The target was a BON domain-containing protein from Flavobacterium sp.

Target sequence: MEENKIVQEIIENNIDFNLNVNTVNVSVIGNNVTLKGIVYSNEEKDQIENIAWNAYGVKSVSNQLSIYNETTNKRFYNSLI

Starting nanobody (both chains numbered sequentially): QVQLVESGGGLVQAGGSLRLACIASGRTRNILEMAWFRQAPGKEREFVAAIVWFRGTTYYGESVKGRFTISRDNAKNTVYLQMNRLKPEDTAVYFCAALEINVDSDNPFDGLDFWGQGTQVTVSS

This is the structural model for those sequences.
Amino acid sequence: MEENKIVQEIIENNIDFNLNVNTVNVSVIGNNVTLKGIVYSNEEKDQIENIAWNAYGVKSVSNQLSIYNETTNKRFYNSLI
Amino acid sequence: QVQLVESGGGLVQAGGSLRLACIASGRTRNILEMAWFRQAPGKEREFVAAIVWFRGTTYYGESVKGRFTISRDNAKNTVYLQMNRLKPEDTAVYFCAALEINVDSDNPFDGLDFWGQGTQVTVSS
Repeated sequence: MEENKIVQEIIENNIDFNLNVNTVNVSVIGNNVTLKGIVYSNEEKDQIENIAWNAYGVKSVSNQLSIYNETTNKRFYNSLI
Repeated sequence: QVQLVESGGGLVQAGGSLRLACIASGRTRNILEMAWFRQAPGKEREFVAAIVWFRGTTYYGESVKGRFTISRDNAKNTVYLQMNRLKPEDTAVYFCAALEINVDSDNPFDGLDFWGQGTQVTVSS
């Protein structure tokens, strides 16, 4: 229980420190990591997955991150149309 | 939950300037975009400007483009609206808004939006 939270916090801190992206949810159950949320490129998606794999004891990573597309996903501007 | 507090409104002469601020507090981790809207009496709410929070990309309504600038200070969770060359038709209540993503959903873009209480801007001729 606390081991999972420690691994989660390590991954979250490395994401925050290296990528300046705040829209990622990290979930750790046993040795398995699930990544959900939004990133801004395929490169960021891959970098975050690598951060998760590099955490001590991780055996699997499920990368469920969605990529933000400014043309189709900006919500406030589209509310005018 | 995200709470938004606007400040900086007031009375100003035509041609003058004002700077609005919007401070976000609470669980701000999941903010995707922040924006300013305005509503004049008897009119529908009008989009003014938006910023994609961590990328800094900005968008403007046509009536304010070239005169207004949206910016952010990530360290203070604050967005600003610099309003220059103000006109009487800019008179309105200005609202700050934030879009939160839903990180637990299959469609994280279906998040909730949050609104401030508004700040009055009055531009006299």

All structures and binding effects here are computed estimates that have not been tested experimentally.

## Round 1: Positions 101 and 104

According to the structural model, swapping isoleucine 101 to proline and aspartate 104 to threonine in the binder's CDR3 left binding about the same. Neither the starting design nor the variant had a reliable pose, so no contacts could be compared. The starting design remained the current lead.

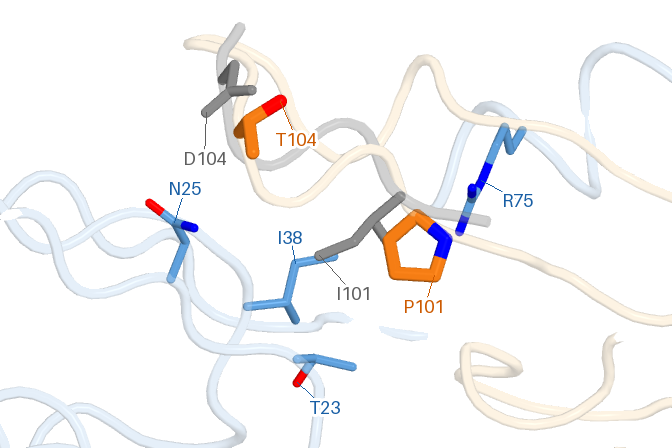
Isoleucine 101 to proline and aspartate 104 to threonine near target Thr23, Asn25, Ile38 and Arg75, with old side chains gray, new ones orange and target residues blue. The close-ups each come from a single predicted structure, whose polar contacts are dashed; the description keeps to bonds found in a majority of the models.

## Round 2: Position 50

My read of the prediction for alanine 50 to phenylalanine, in CDR2, was probably no real difference. The added aromatic bulk did not settle the binder onto the target, and the swap was dropped.

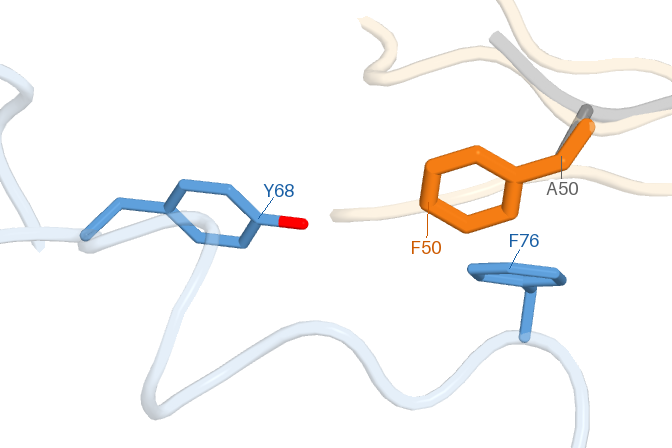
Alanine 50 to phenylalanine near target Tyr68 and Phe76.

## Round 3: Position 113

The aspartate 113 to threonine variant, set against the current lead, was predicted to be an equivalent binder. Removing this CDR3 charge left the pose unresolved, and the swap was not kept.

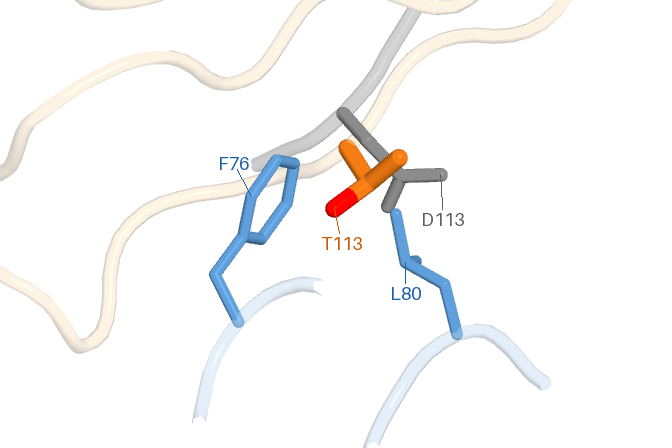
Aspartate 113 to threonine near target Phe76 and Leu80.

## Round 4: Position 55

Swapping arginine 55 to tyrosine in CDR2 was expected to leave the nanobody about as able to bind. With still no dependable pose to interpret, Arg55 stayed.

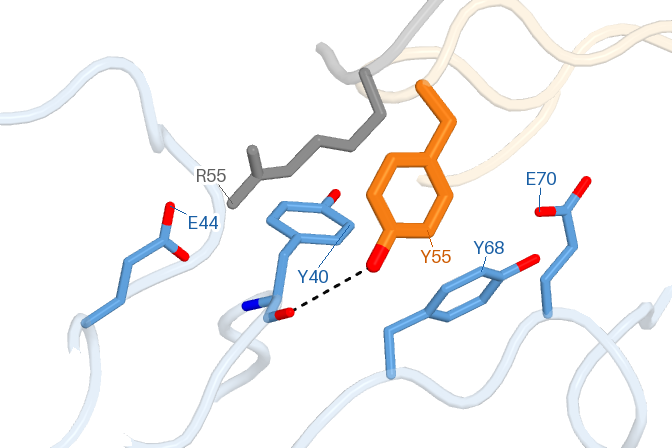
Arginine 55 to tyrosine near target Tyr40, Glu44, Tyr68 and Glu70.

## Round 5: Positions 53 and 109

In the model, tryptophan 53 to arginine in CDR2 with phenylalanine 109 to glutamine in CDR3 increased binding. A credible pose emerged. The binder's Gln109 lay against target Ile38, Tyr68, Asn69 and Thr72, hydrogen bonding to the Asn69 backbone and to Asn73, while Arg53 had no consistent partner.

An amide can both donate and accept hydrogen bonds, which plausibly suited this partly polar loop better than a phenyl ring. Neither swap was tested alone here, and both entered the current lead.

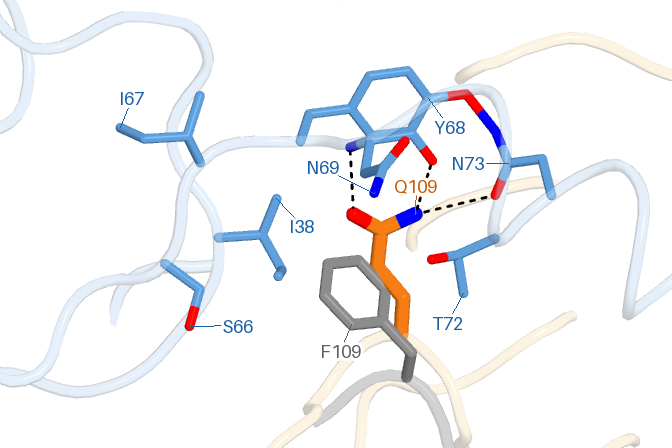
Phenylalanine 109 to glutamine near target Ile38, Tyr68, Asn69 and Asn73.

## Round 6: Positions 59, 104 and 113

For tyrosine 59 to phenylalanine, aspartate 104 to serine and aspartate 113 to glycine, the prediction suggested no real difference in affinity. The ring at CDR2 position 59 shifted from target Tyr77 to Glu70. In CDR3, position 104 lost its salt bridge to target Lys36, and position 113 lost its packing against Phe76. Those contacts appeared dispensable, at least in this combination. None of the swaps was kept.

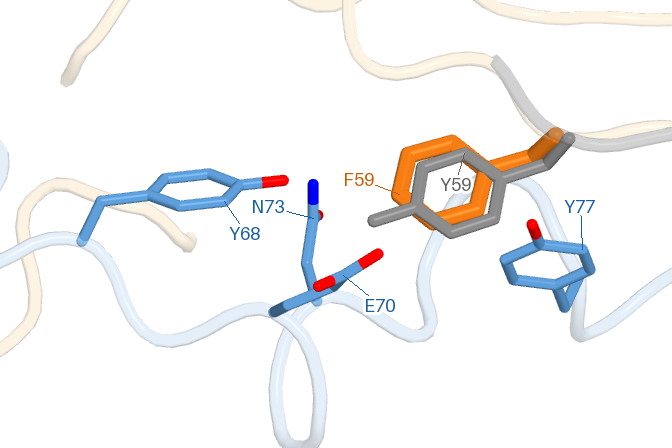
Tyrosine 59 to phenylalanine near target Tyr68, Glu70, Asn73 and Tyr77.

## Round 7: Position 109

The glutamine 109 to tyrosine variant was a weaker predicted binder than the current lead. Glutamine's packing and its hydrogen bonds to target Asn69 and Asn73 gave way to an uncertain pose. This single swap showed that Gln109 mattered in the model, perhaps because a rigid ring could not reproduce the flexible amide's fit. Glutamine stayed.

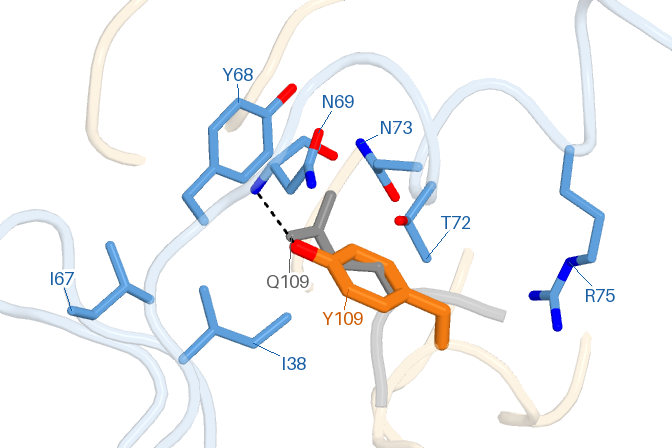
Glutamine 109 to tyrosine near target Ile38, Tyr68, Asn69 and Asn73.

## Round 8: Positions 30, 103 and 109

Together, asparagine 30 to glycine, valine 103 to glutamate and glutamine 109 to phenylalanine were expected to leave the nanobody far less able to bind. No trustworthy pose remained. In the current lead, the binder's Asn30 in CDR1 had hydrogen bonded to target Asn25, and Val103 in CDR3 had rested against the same residue. Losing the Gln109 amide was a likely contributor, though the other swaps could have added to the damage. All were discarded.

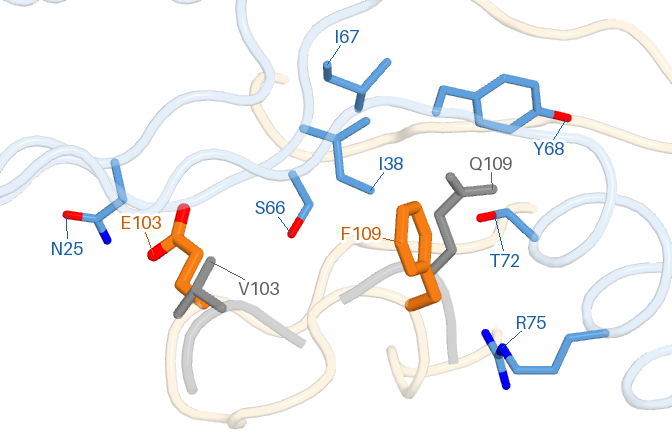
Glutamine 109 to phenylalanine and valine 103 to glutamate near target Asn25, Ile38 and Tyr68.

## Round 9: Positions 29, 33 and 59

According to the model, arginine 29 to glutamine, glutamate 33 to asparagine and tyrosine 59 to threonine sharply decreased binding. The pose became unreliable, and the variant was dropped.

In CDR1, Arg29 had formed a salt bridge with target Asp16, touched Asn22 and bonded to the Val24 backbone. Glu33 had hydrogen bonded to target Tyr68, Asn73 and Tyr77, and the binder's Tyr59 had also leaned on Tyr77. Shorter, neutral side chains may have lacked the reach or charge for these interactions, but their effects could not be separated.

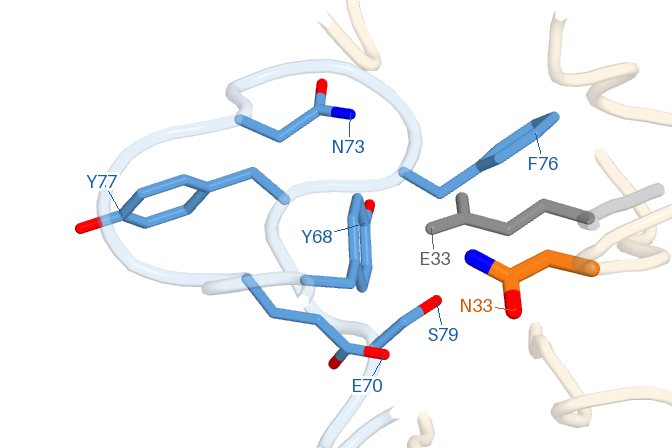
Glutamate 33 to asparagine near target Tyr68, Asn73 and Tyr77.

## Round 10: Position 54

My read of the modeling for phenylalanine 54 to aspartate, in CDR2, was a probable large gain in affinity. Phenylalanine had packed against target Asn22, with its backbone bonded to Asn20. Aspartate kept that bond, fitted against Val21, Asn22 and Tyr40, and added hydrogen bonds to both the backbone and side chain of Asn22.

A short carboxylate likely suited this asparagine-rich loop because it could accept hydrogen bonds that a phenyl ring could not. Elsewhere, the binder's Arg45, Tyr59 and Val103 gained contacts with target Leu80, Tyr68 and Lys36, respectively. The variant became the current lead.

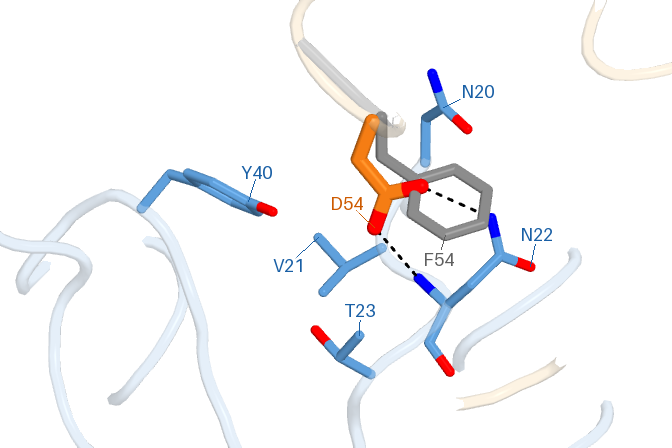
Phenylalanine 54 to aspartate near target Asn20, Val21, Asn22 and Tyr40.

## Round 11: Position 30

Set against the current lead, the asparagine 30 to glycine variant was an equivalent binder in the model. A side-chain hydrogen bond to target Asn25 gave way to a backbone-to-backbone bond with Asn22. The binder's Leu32 gained packing on target Thr23, while contacts with target Leu80, Lys36 and Ser66 lapsed. These changes apparently balanced, and Asn30 stayed.

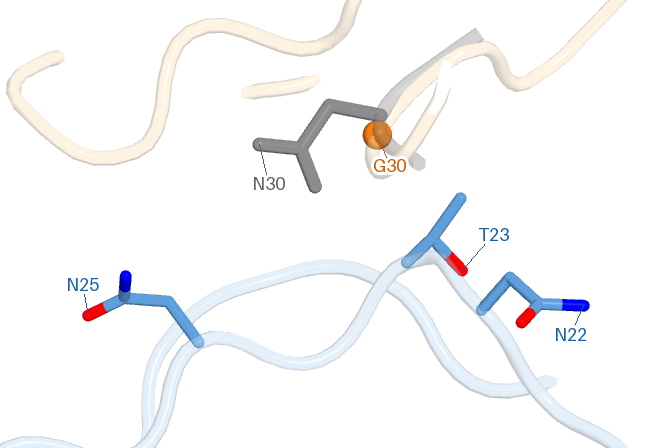
Asparagine 30 to glycine near target Asn22, Thr23 and Asn25.

## Round 12: Positions 33, 55 and 99

The combination of glutamate 33 to glutamine, arginine 55 to threonine and leucine 99 to proline was predicted to leave the nanobody less able to bind. Gln33 kept a hydrogen bond to target Asn73 but traded Tyr68 for Tyr77. Thr55 still touched target Tyr40, but lost arginine's salt bridge to Glu44 and its bond to the Asn20 backbone.

Pro99 in CDR3 gave up leucine's packing against target Phe76, and the binder's Ala35 lost that partner too. Lost charge pairing and hydrophobic cover probably outweighed the few new contacts. None of the swaps was kept.

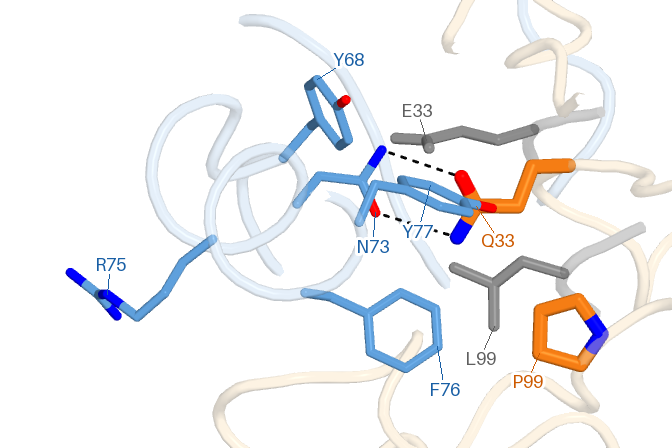
Glutamate 33 to glutamine and leucine 99 to proline near target Tyr68, Asn73, Phe76 and Tyr77.

## Round 13: Positions 50, 59 and 98

According to the model, alanine 50 to phenylalanine, tyrosine 59 to serine and alanine 98 to leucine increased binding. Their own contacts did not explain this. Position 50 went from grazing target Tyr77 to grazing Tyr68, Ser59 lost tyrosine's contacts with target Tyr68 and Glu70, and Leu98 in CDR3 lacked even alanine's faint touch on Phe76.

However, the backbones of binder Asn30 and Ile31 gained hydrogen bonds to target Asn22, so the swaps may have repositioned CDR1 indirectly. All three joined the current lead.

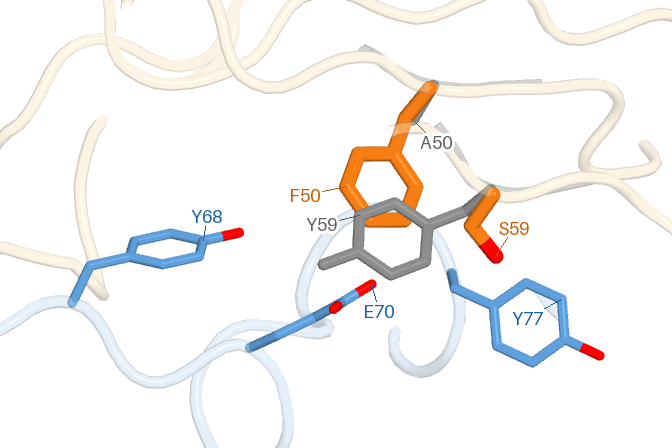
Tyrosine 59 to serine and alanine 50 to phenylalanine near target Tyr68, Glu70 and Tyr77.

## Round 14: Position 59

For serine 59 to tyrosine, I read the prediction as probably no real difference. Where serine had no steady partner, the restored ring packed against target Tyr77, and the binder's Glu33, Phe47 and Phe50 also gained packing. The extra contact brought no evident benefit, and serine itself seemed unlikely to explain the previous gain. Ser59 stayed.

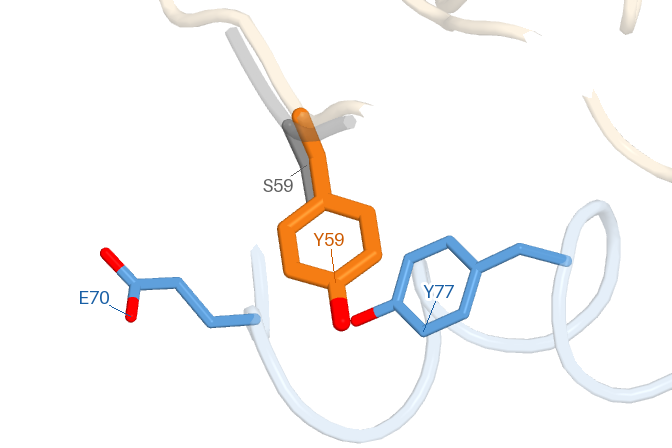
Serine 59 to tyrosine near target Glu70 and Tyr77.

## Round 15: Positions 98 and 111

The variant with leucine 98 to alanine and glycine 111 to glutamate, both in CDR3, was a much weaker predicted binder than the current lead. Neither residue at 98 held a target contact. Gly111 had only brushed target Arg75, whereas Glu111 sat against Phe76, a poor partner for a carboxylate.

The CDR1 backbone bonds to target Asn22 also disappeared. Leu98 may have supported the loop arrangement, or Glu111 may have disturbed it. Both swaps were dropped.

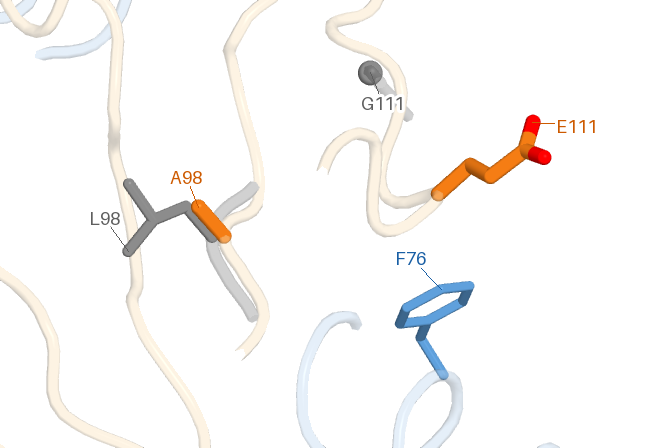
Glycine 111 to glutamate and leucine 98 to alanine with target Phe76, the old binder laid onto the new pose.

## Round 16: Positions 30, 100 and 109

Swapping asparagine 30 to glycine, glutamate 100 to lysine and glutamine 109 to tyrosine was expected to leave the nanobody less able to bind. Gly30 kept the backbone bonds to target Asn22 but lost the bond to Asn25. CDR3 position 100 had no steady partner with either charge.

Tyr109 retained glutamine's contacts and added target Thr72, Arg75 and the Ile67 backbone. Yet binder Ile101 lost target Gly37, and binder Asp104 lost Lys36. The ring may have fitted at the expense of the surrounding loop, although the charge reversal could also have contributed. The variant was set aside.

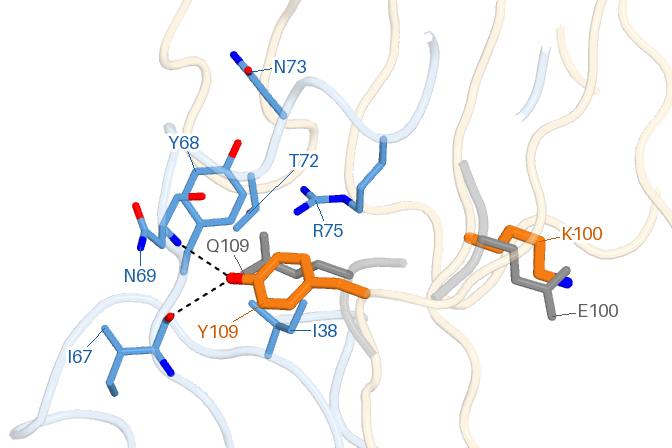
Glutamine 109 to tyrosine and glutamate 100 to lysine near target Ile38, Ile67, Tyr68, Asn69 and Arg75.

## Round 17: Positions 53, 54 and 103

In the model, arginine 53 to phenylalanine, aspartate 54 to asparagine and valine 103 to serine decreased binding. Phe53 lost arginine's packing against target Asn22. Asn54 hydrogen bonded to target Asn22, Thr23 and Tyr40, but lacked aspartate's bond to the Asn22 backbone and its contact with Val21. Ser103 kept valine's partners, target Asn25 and Lys36.

CDR1 also lost some backbone bonding to target Asn22, so a looser hold on that residue was the likeliest explanation. No swap was carried forward.

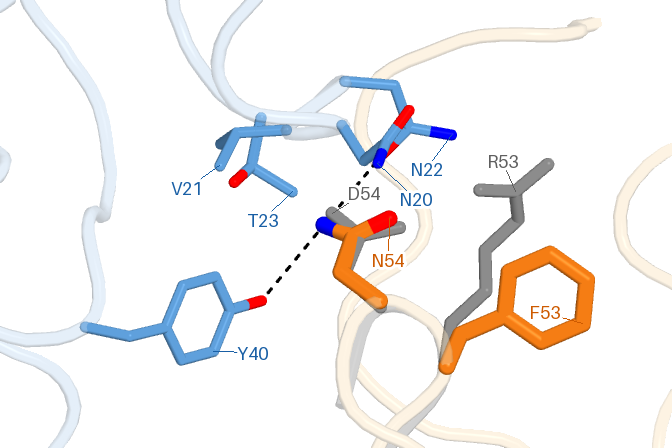
Aspartate 54 to asparagine and arginine 53 to phenylalanine near target Val21, Asn22, Thr23 and Tyr40.

## Round 18: Positions 29, 32 and 57

My read of the prediction for arginine 29 to asparagine, leucine 32 to tyrosine and threonine 57 to asparagine was a probable large loss in affinity. The variant had no dependable pose and was dropped. In CDR1, Arg29 had reached the target's Val24 backbone, and Leu32 had nestled against Ile38 and Tyr68. Thr57 in CDR2 had only skimmed target Glu70. Asparagine may have been too short at 29, or tyrosine too bulky at 32.

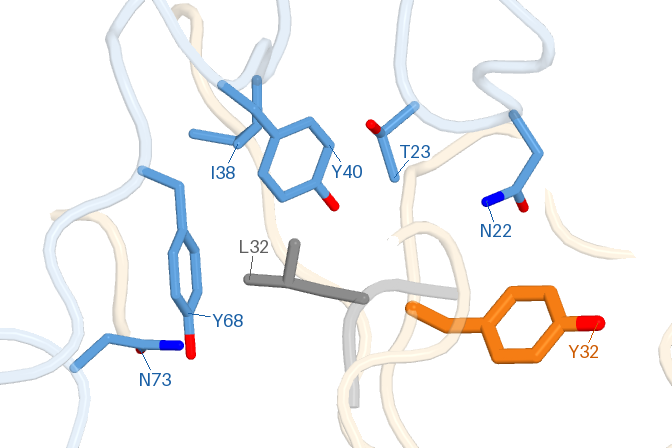
Leucine 32 to tyrosine near target Asn22, Ile38, Tyr40 and Tyr68, with the variant laid onto the earlier design's pose.

## The resulting design

The best design came from round 13 and carried Phe50, Arg53, Asp54, Ser59, Leu98 and Gln109. It was predicted to bind far better than the starting nanobody, with moderate confidence in its interface.

Final sequence: QVQLVESGGGLVQAGGSLRLACIASGRTRNILEMAWFRQAPGKEREFVAFIVRDRGTTSYGESVKGRFTISRDNAKNTVYLQMNRLKPEDTAVYFCALLEINVDSDNPQDGLDFWGQGTQVTVSS

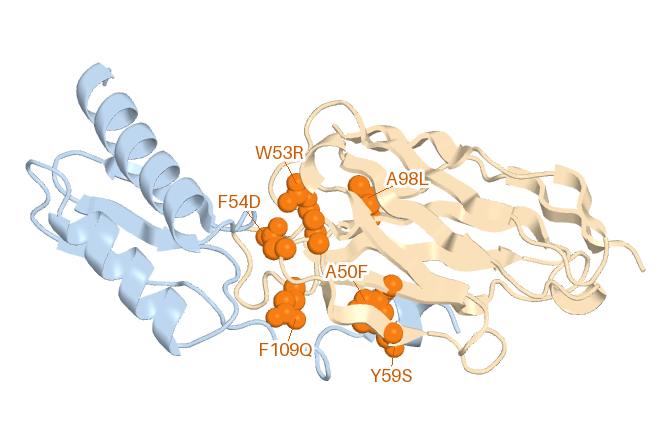
The final complex, with the target pale blue, the binder pale orange and side chains that differ from the start shown as orange spheres.

The predictions favored a firm polar hold on the target's Asn22 loop, through a small carboxylate at binder position 54 and the CDR1 backbone at 30 and 31. They also favored glutamine at 109, against target Ile38 and Tyr68 and bonded to the Asn69 backbone. Positions 54 and 109 had the clearest support, from single swaps.

Evidence from combined swaps favored keeping the binder's long, charged side chains: Arg29 for the target's Val24 backbone, Glu33 for Tyr68 and Asn73, and Arg55 for Glu44. It also supported Leu32 against target Ile38 and Tyr68, and Arg53, Leu98 and Gly111 as they stood. The binder's Ala35 and framework Phe37 supplied nonpolar cover for target Phe76, while positions 30 and 59 tolerated different side chains.

The modeled results argued against phenylalanine at 54, aromatic rings at 109, and changes that loosened the hold on target Asn22. Extra contacts alone were a poor guide to predicted affinity.